Q: How can a nanobody grip a site where greasy and aromatic side chains lie among charges and exposed backbone? The target is a PemK-like protein from Sutterellaceae.

Target sequence: MTSDSTAKFEEPQLYDVWRMPFEYEDQPGVFKNRPVIVGGIDEESVEVFVLSIKVTSHPPRPNYFGEVPILDWKEAGLSKPSTARCSHIARLPKSFFEGQLKYGHLSQRDTSAIEKVLTELGYLL

Starting nanobody: QVQLVESGGGLVQPRGSLRLSCAASGFTFSDYLVSWYRQAPGKEREMVSTINVATGKTNYSDSVKGRFTISRDNAKNTVYLHMNSLKPEDTAVYYCNANYFDYDPWGQGTQVTVSS

Computed backbone of the complex, before any changes:
């Protein structure tokens, strides 16, 4: 019996929803798990980065850039109604996703809504 | 620490011009969407303009399109809002915001007053 078979870890794919730990910027050492949407994969630098869209359970704010409701939140693996805040994107090294939990993947209509806003904000061509 | 400082506000005549500045310290803008918002007395804060610092893509609210221009100067780690053809309706406190993930820094704001 050989153990040299190719081992795979799931890599983040566009419009996956992942659980990622984040350190609070104003409270060093305090971490919170937060859902993120993979909004892009940036390979132009030496290290590959994943554009990680903030997801919140708060409703969309009508007077702010980048607020997109996630209509099919249950299909996406989220536990409650949620909003993509496309104005809040962290560039996370792809290696940070190793060992993290994938919640799911966006529905087609939620993907389309987010792509439109990402295009408007200059994250997509 | 992450800090944003707005400057360049003041009193200006209608059809006049002003340049607002948003200077960042404690971080580099290169990974952020940087936005200008404004709030007039008795009104909700509203979006004005945003720039994707990585790609240079700009967006404007309908009320300022064609009159305002957002730009950046990477060497100075600063974003500008060039305001032309100012109207009394543009009177507000103007805020910049870096939209940093779970820390959403805002400056203290800079007052723009357009005399009637």
């Amino acid at each position: 019996m050989t153990s040299d078979s190719t081992a795979k870890f799931e890599e983040p794919q566009l419009y996956d929803v992942w659980r990622m730990p984040f350190e609070y910027e104003d409270q060093p050492g305090v971490f919170k798990n937060r859902p993120v949407i993979v909004g892009g994969i940036d390979e132009e630098s030496v290290e590959v980065f994943v554009l990680s869209i903030k997801v919140t359970s708060h409703p969309p704010r009508p007077n702010y850039f980048g607020e997109v409701p996630i209509l099919d939140w249950k299909e996406a693996g989220l536990s409650k109604p949620s909003t993509a805040r496309c104005s809040h994107i962290a560039r996370l090294p792809k290696s940070f996703f190793e060992g993290q939990l994938k919640y799911g993947h966006l529905s087609q209509r939620d993907t389309s809504a987010i792509e439109k806003v990402l295009t408007e904000l200059g994250y997509l061509l | 620490q992450v800090q944003l400082v707005e400057s360049g506000g003041g009193l200006v005549q209608p059809r006049g011009s002003l340049r607002l500045s948003c200077a960042a310290s404690g971080f580099t803008f290169s990974d952020y969407l940087v936005s200008w918002y404004r709030q007039a007395p008795g009104k909700e804060r509203e979006m004005v303009s945003t720039i994707n610092v990585a790609t240079g893509k700009t967006n404007y609210s309908d009320s300022v399109k064609g009159r305002f221009t957002i730009s950046r100067d990477n060497a100075k780690n600063t974003v500008y809002l060039h305001m032309n053809s100012l109207k009394p309706e543009d009177t507000a406190v103007y805020y910049c915001n870096a939209n940093y993930f779970d820390y959403d820094p805002w400056g203290q704001g800079t007052q723009v007053t357009v005399s009637s």

A: It has to cover the nonpolar surface while giving the polar groups partners. All structures and outcomes here are model predictions, untested by experiment. Numbering runs sequentially along each chain, without an antibody scheme.

Q: The starting design is the baseline. Its CDR2 Lys57 rests on target Leu121 and Gly122, and CDR3 Tyr103 on target Glu25. What does K57I+Y103H do?

A: Predicted affinity decreases sharply. No reliable binding geometry emerges, and either replacement could be responsible.

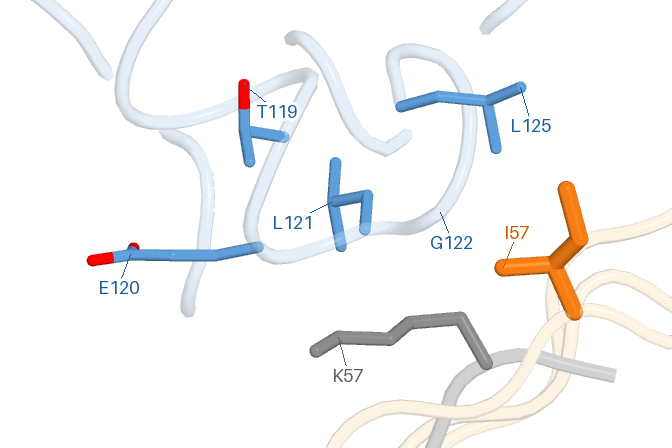
K57I near target Glu120, Leu121 and Gly122, with the old side chain gray, the new one orange and target residues blue. Throughout, dashed lines are the polar contacts of just the one model drawn; the text follows the consensus of the predictions, so the two can differ.

Q: K57R+D102W changes that lysine again, along with CDR3 Asp102, which forms salt bridges with target Arg34 and Lys54. What happens?

A: The mutant scores level with the baseline and is set aside. The binder shifts: Arg57 keeps the lysine's contacts and hydrogen-bonds to the target's Glu120 backbone, while Trp102 trades the salt bridges for target Phe22. Gains and losses may cancel.

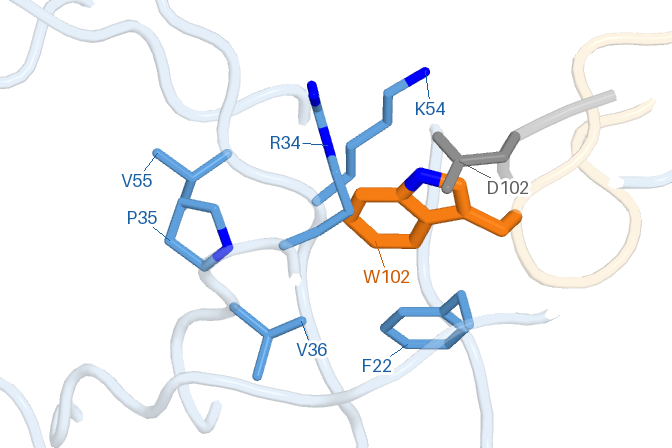
D102W near target Phe22, Arg34 and Lys54.

Q: In CDR2, Thr50 touches target Phe65, and Asn52 hydrogen-bonds to the target's Leu121 backbone. What about T50S+N52V?

A: It is strongly disfavored, with no dependable docking. Serine lacks a methyl group and valine's side chain cannot hydrogen-bond; either loss might matter.

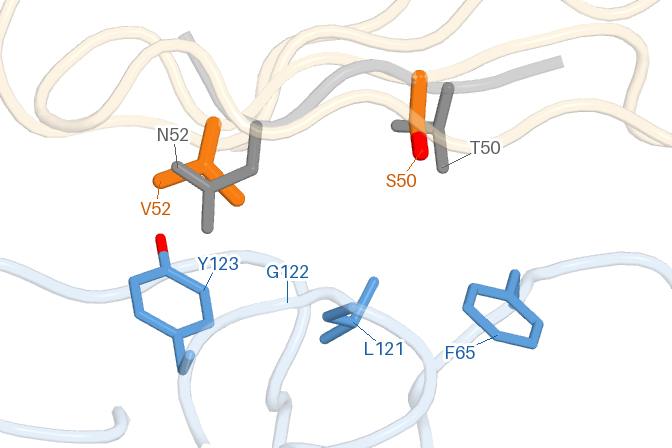
T50S+N52V near target Phe65, Leu121 and Gly122.

Q: A54R+D102W alters CDR2 Ala54, which has no steady contact, and the salt-bridging Asp102. How does it fare?

A: Predicted affinity increases, and this becomes the baseline. Trp102 lies against target Phe22 and Leu92, and binder Asn99 gains a hydrogen bond to the target's Ile89 backbone, though binder Phe101 loses Phe22 and Lys54. Arg54 sits near the like charge of target Arg91. Burying tryptophan plausibly helps, but neither replacement is isolated.

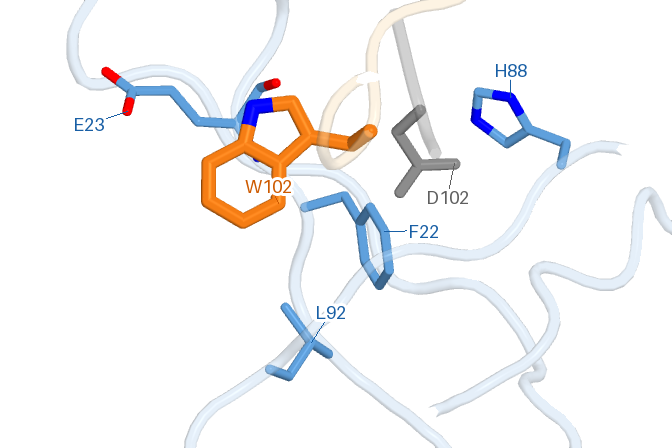
D102W near target Phe22 and Leu92, with the old binder laid onto the new pose.

Q: CDR1 Tyr32 now hydrogen-bonds to target Arg91 and touches Tyr123, while binder Leu33 contacts target Ser87 and Leu121. And Y32F+L33E?

A: The mutant scores far below the baseline and cannot be placed with confidence. Losing the hydroxyl or putting a charge against Leu121 could each be costly.

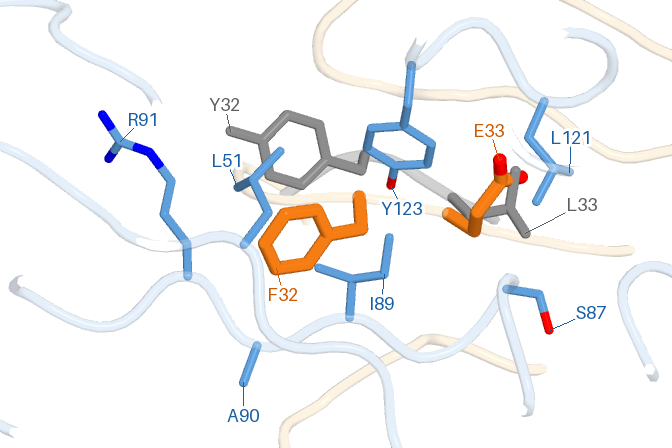
Y32F+L33E near target Ser87, Arg91, Leu121 and Tyr123.

Q: Y32M+N52I replaces that tyrosine and Asn52, now bonded to the backbone of target Leu121 and Gly122. What follows?

A: A large decrease in predicted affinity, with the complex left uncertain. Both side chains give up hydrogen bonding, though their effects cannot be separated.

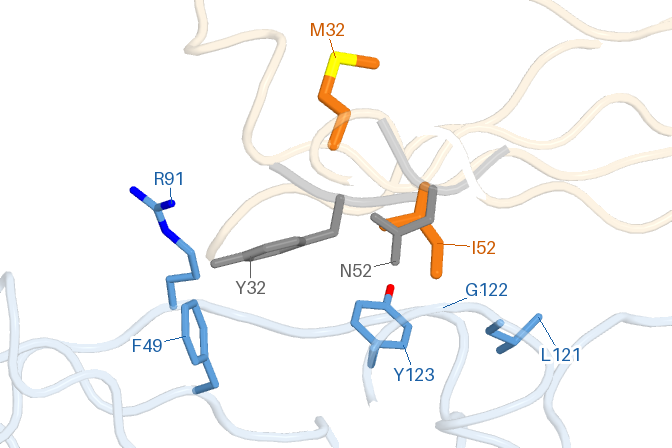
Y32M+N52I near target Arg91, Gly122 and Tyr123, with the mutant laid onto the earlier pose.

Q: Binder Arg54 lies near target Arg91, and CDR2 Asn59 hydrogen-bonds to the target's Glu120 backbone. How about R54K+N59D?

A: The calculation heavily disfavors it and finds no convincing pose. Lysine keeps the charge, whereas aspartate loses a hydrogen-bond donor and brings negative charge toward Glu120. That makes N59D the likelier, unproven, cause.

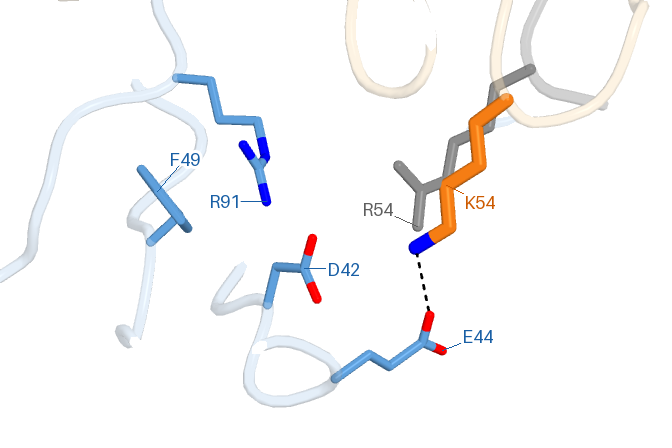
R54K near target Asp42 and Arg91.

Q: Ser35 in CDR1 only grazes target Phe65. What does S35F change?

A: Predicted affinity decreases greatly. Phe35 reaches target Phe65 and Ser87, but binder Thr50 loses Phe65, and framework Met47 loses target Asn63 and Tyr64. The bulky ring seems to push its neighbors off this loop.

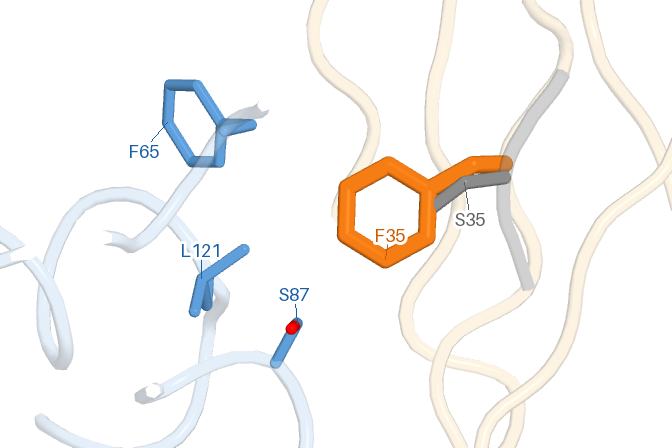
S35F near target Phe65 and Ser87.

Q: In CDR3, Asn99 touches target His88 and bonds to the Ile89 backbone, and Asp104 also meets His88. What comes of N99Y+D104L?

A: It scores far lower, without a trustworthy bound arrangement. Tyrosine may crowd the site, or leucine may deprive His88 of a polar neighbor.

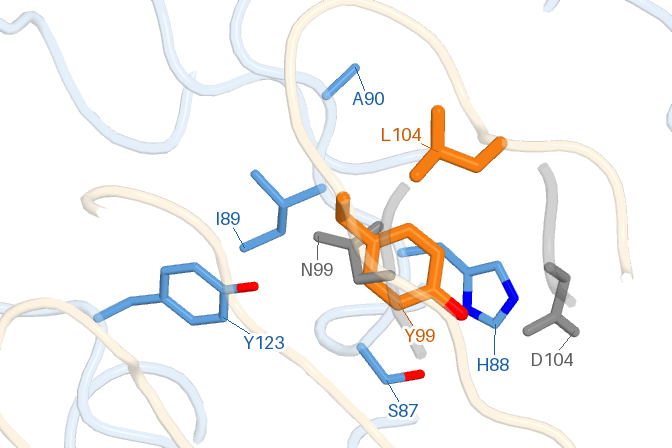
N99Y+D104L near target Ser87, His88 and Ile89.

Q: CDR2 Thr55 hydrogen-bonds to the target's Gly122 backbone. And T55G?

A: This replacement alone is strongly disfavored and leaves the docking unresolved. Glycine removes the hydroxyl and adds flexibility, which probably loosens the loop's hold.

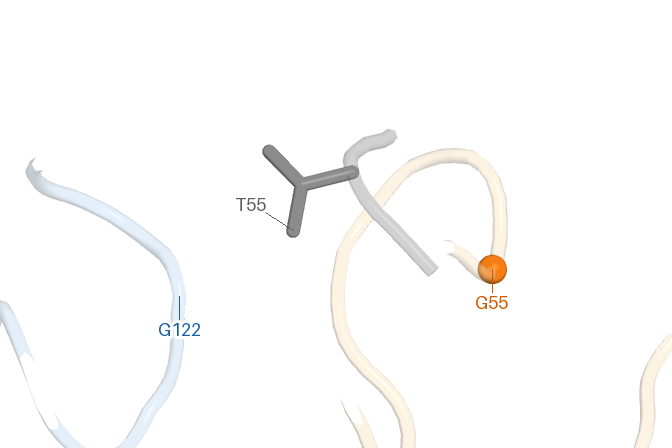
T55G near target Gly122, with the mutant laid onto the earlier pose.

Q: N52M changes only the asparagine bonded to the backbone of target Leu121 and Gly122. What is the result?

A: Predicted affinity is essentially unchanged, and the baseline stays. Met52 lies against target Gly122 and Tyr123, and nearby contacts rearrange. Flexible nonpolar packing apparently offsets the lost hydrogen bonds, so their loss alone is unlikely to explain the valine and isoleucine mutants.

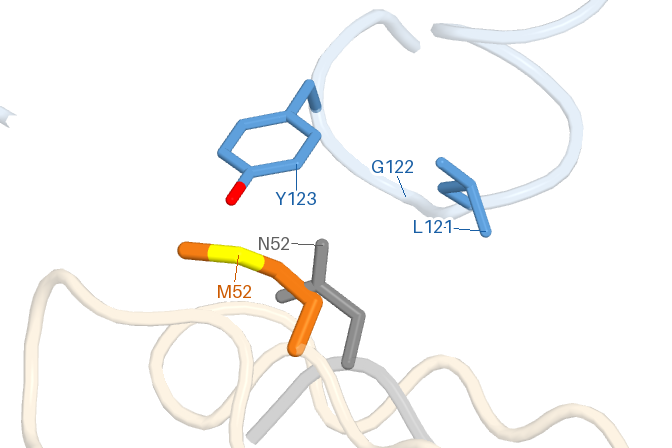
N52M near target Leu121, Gly122 and Tyr123.

Q: What about L33P, at the binder leucine touching target Ser87 and Leu121?

A: The mutant falls far below the baseline, and its placement is uncertain. Proline has less reach and may distort the binder's backbone.

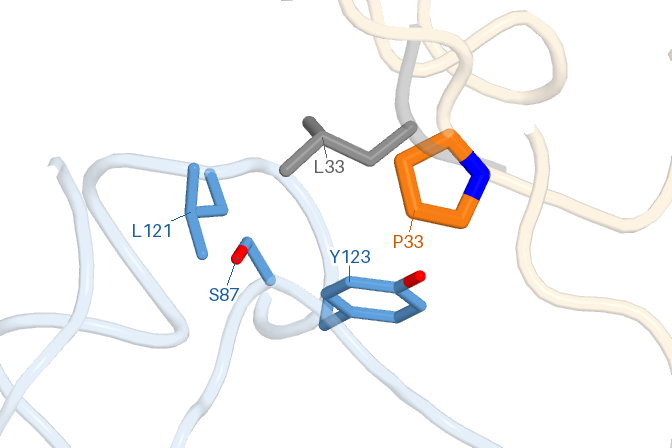
L33P near target Ser87, Leu121 and Tyr123.

Q: CDR1 Asp31 brushes target Arg91, and binder Trp102 covers target Phe22 and Leu92. How does D31E+W102K do?

A: Predicted affinity decreases. Glu31 meets Arg91 more fully, but Lys102 merely skims target Glu23. Uncovering the nonpolar patch is the likely cost, though the replacements come together.

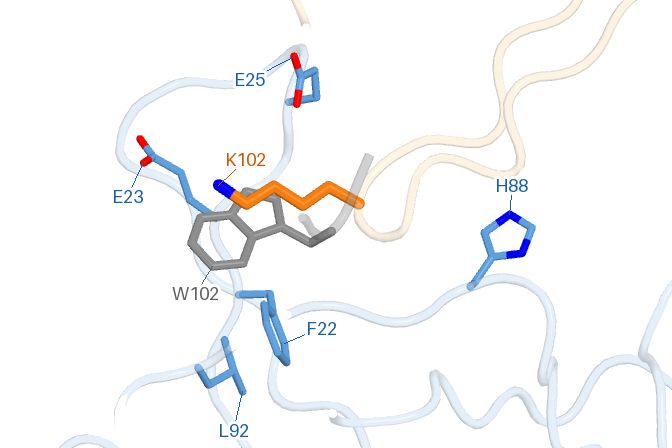
W102K near target Phe22, Glu23 and Leu92.

Q: D31N+N52E revisits binder Asp31, beside target Arg91, and the backbone-bonding Asn52. What happens?

A: It is disfavored by a wide margin, with no credible complex. Glutamate may be repelled by the target's backbone carbonyls, or neutralizing Asp31 may contribute.

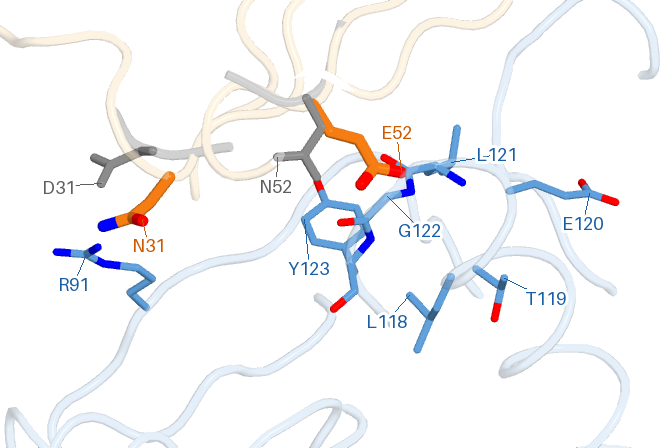
D31N+N52E near target Arg91, Leu121 and Gly122, with the mutant laid onto the earlier pose.

Q: S35D+N99S changes binder Ser35, at the edge of target Phe65, and Asn99, against target His88 and Ile89. Where does it land?

A: It scores below the baseline. Asp35 makes only faint contact with target Ser87 and His88, and Ser99 loses the Ile89 hydrogen bond. A poorly paired charge or the shorter side chain could explain this.

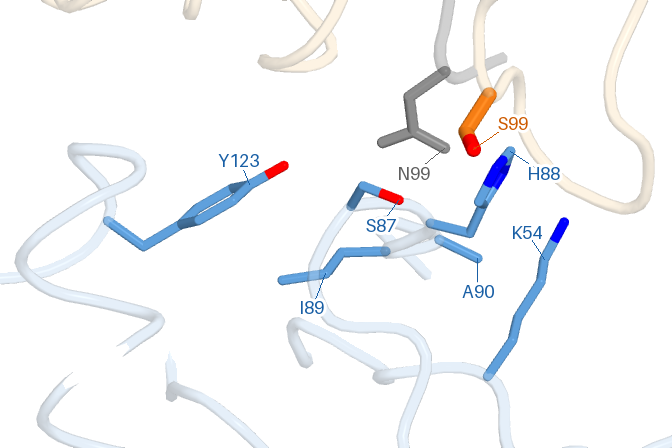
N99S near target Lys54, His88 and Ile89.

Q: CDR3 Tyr100 has no lasting contact with the target. What does Y100R do?

A: The calculation favors it, making it the new baseline. Arg100 forms a salt bridge with target Glu25, and binder Phe101 gains target Phe22, Val36 and Lys54, although binder Asn99 lets go of Ile89. The charge pair probably helps seat the loop.

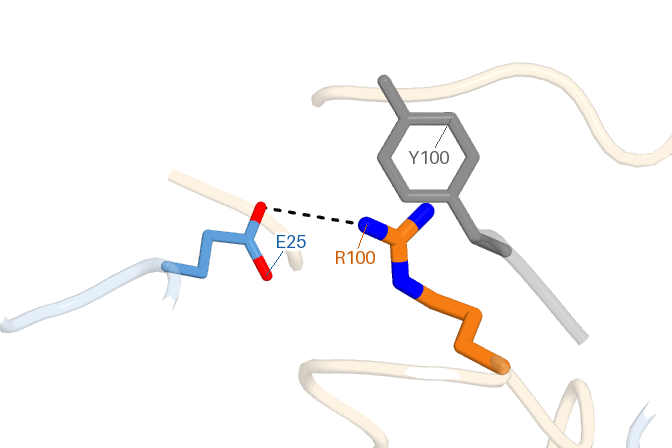
Y100R near target Glu25.

Q: And N59Y, at the binder asparagine bonded to the target's Glu120 backbone?

A: Predicted affinity decreases steeply, and no pose is well supported. Tyrosine is probably too large to preserve that bond. The baseline stands.

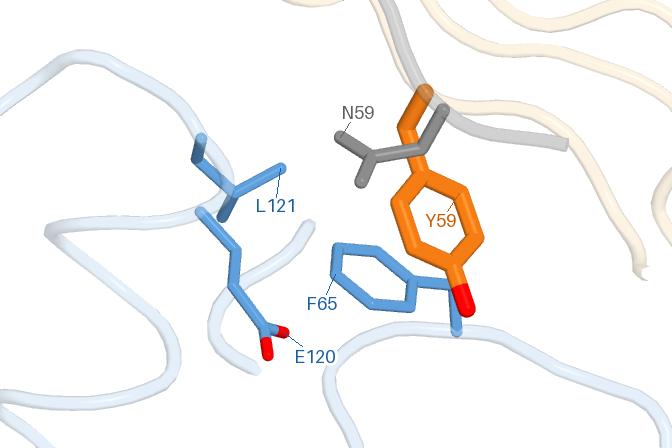
N59Y near target Phe65, Glu120 and Leu121.

Q: Which design is best overall?

A: The one carrying A54R+Y100R+D102W, which scores far above the start and has a confidently predicted interface. In it, Arg54 also forms a salt bridge with target Asp42, while remaining near Arg91.

Final nanobody: QVQLVESGGGLVQPRGSLRLSCAASGFTFSDYLVSWYRQAPGKEREMVSTINVRTGKTNYSDSVKGRFTISRDNAKNTVYLHMNSLKPEDTAVYYCNANRFWYDPWGQGTQVTVSS

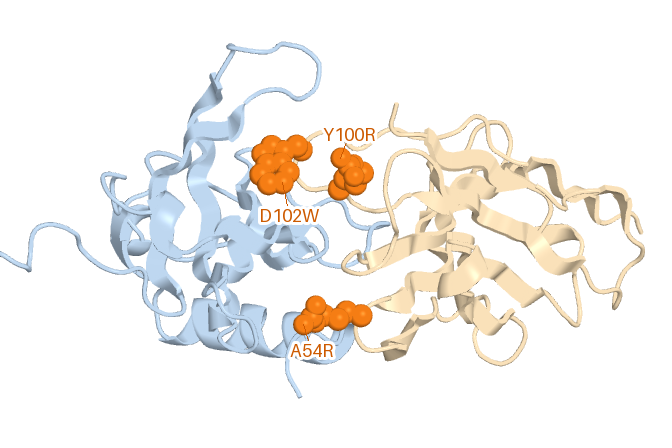
The whole final complex, with the target pale blue, the binder pale orange and side chains that differ from the start as orange spheres.

Q: What does this target want from a binder?

A: The predictions favor aromatic side chains at binder positions 101 and 102, over target Phe22, Val36, Ala90 and Leu92, and arginine at 100 to pair with target Glu25. Arginine at 54 fits beside target Asp42, though its own contribution is unknown.

In CDR2, they favor small polar Thr55 and Asn59 along the target's Glu120 to Gly122 backbone, with asparagine or methionine at 52. Binder Leu33 suits target Leu121, while Tyr37, Met47, Thr50 and Trp106 hold the target's Asn63 to Phe65 loop.

They disfavor bulky rings at 35 or 59, proline at 33 and glycine at 55. With less certainty, because the evidence comes from paired replacements, they also disfavor acids at 33, 35, 52 or 59, beta-branched side chains at 52 and lysine at 102.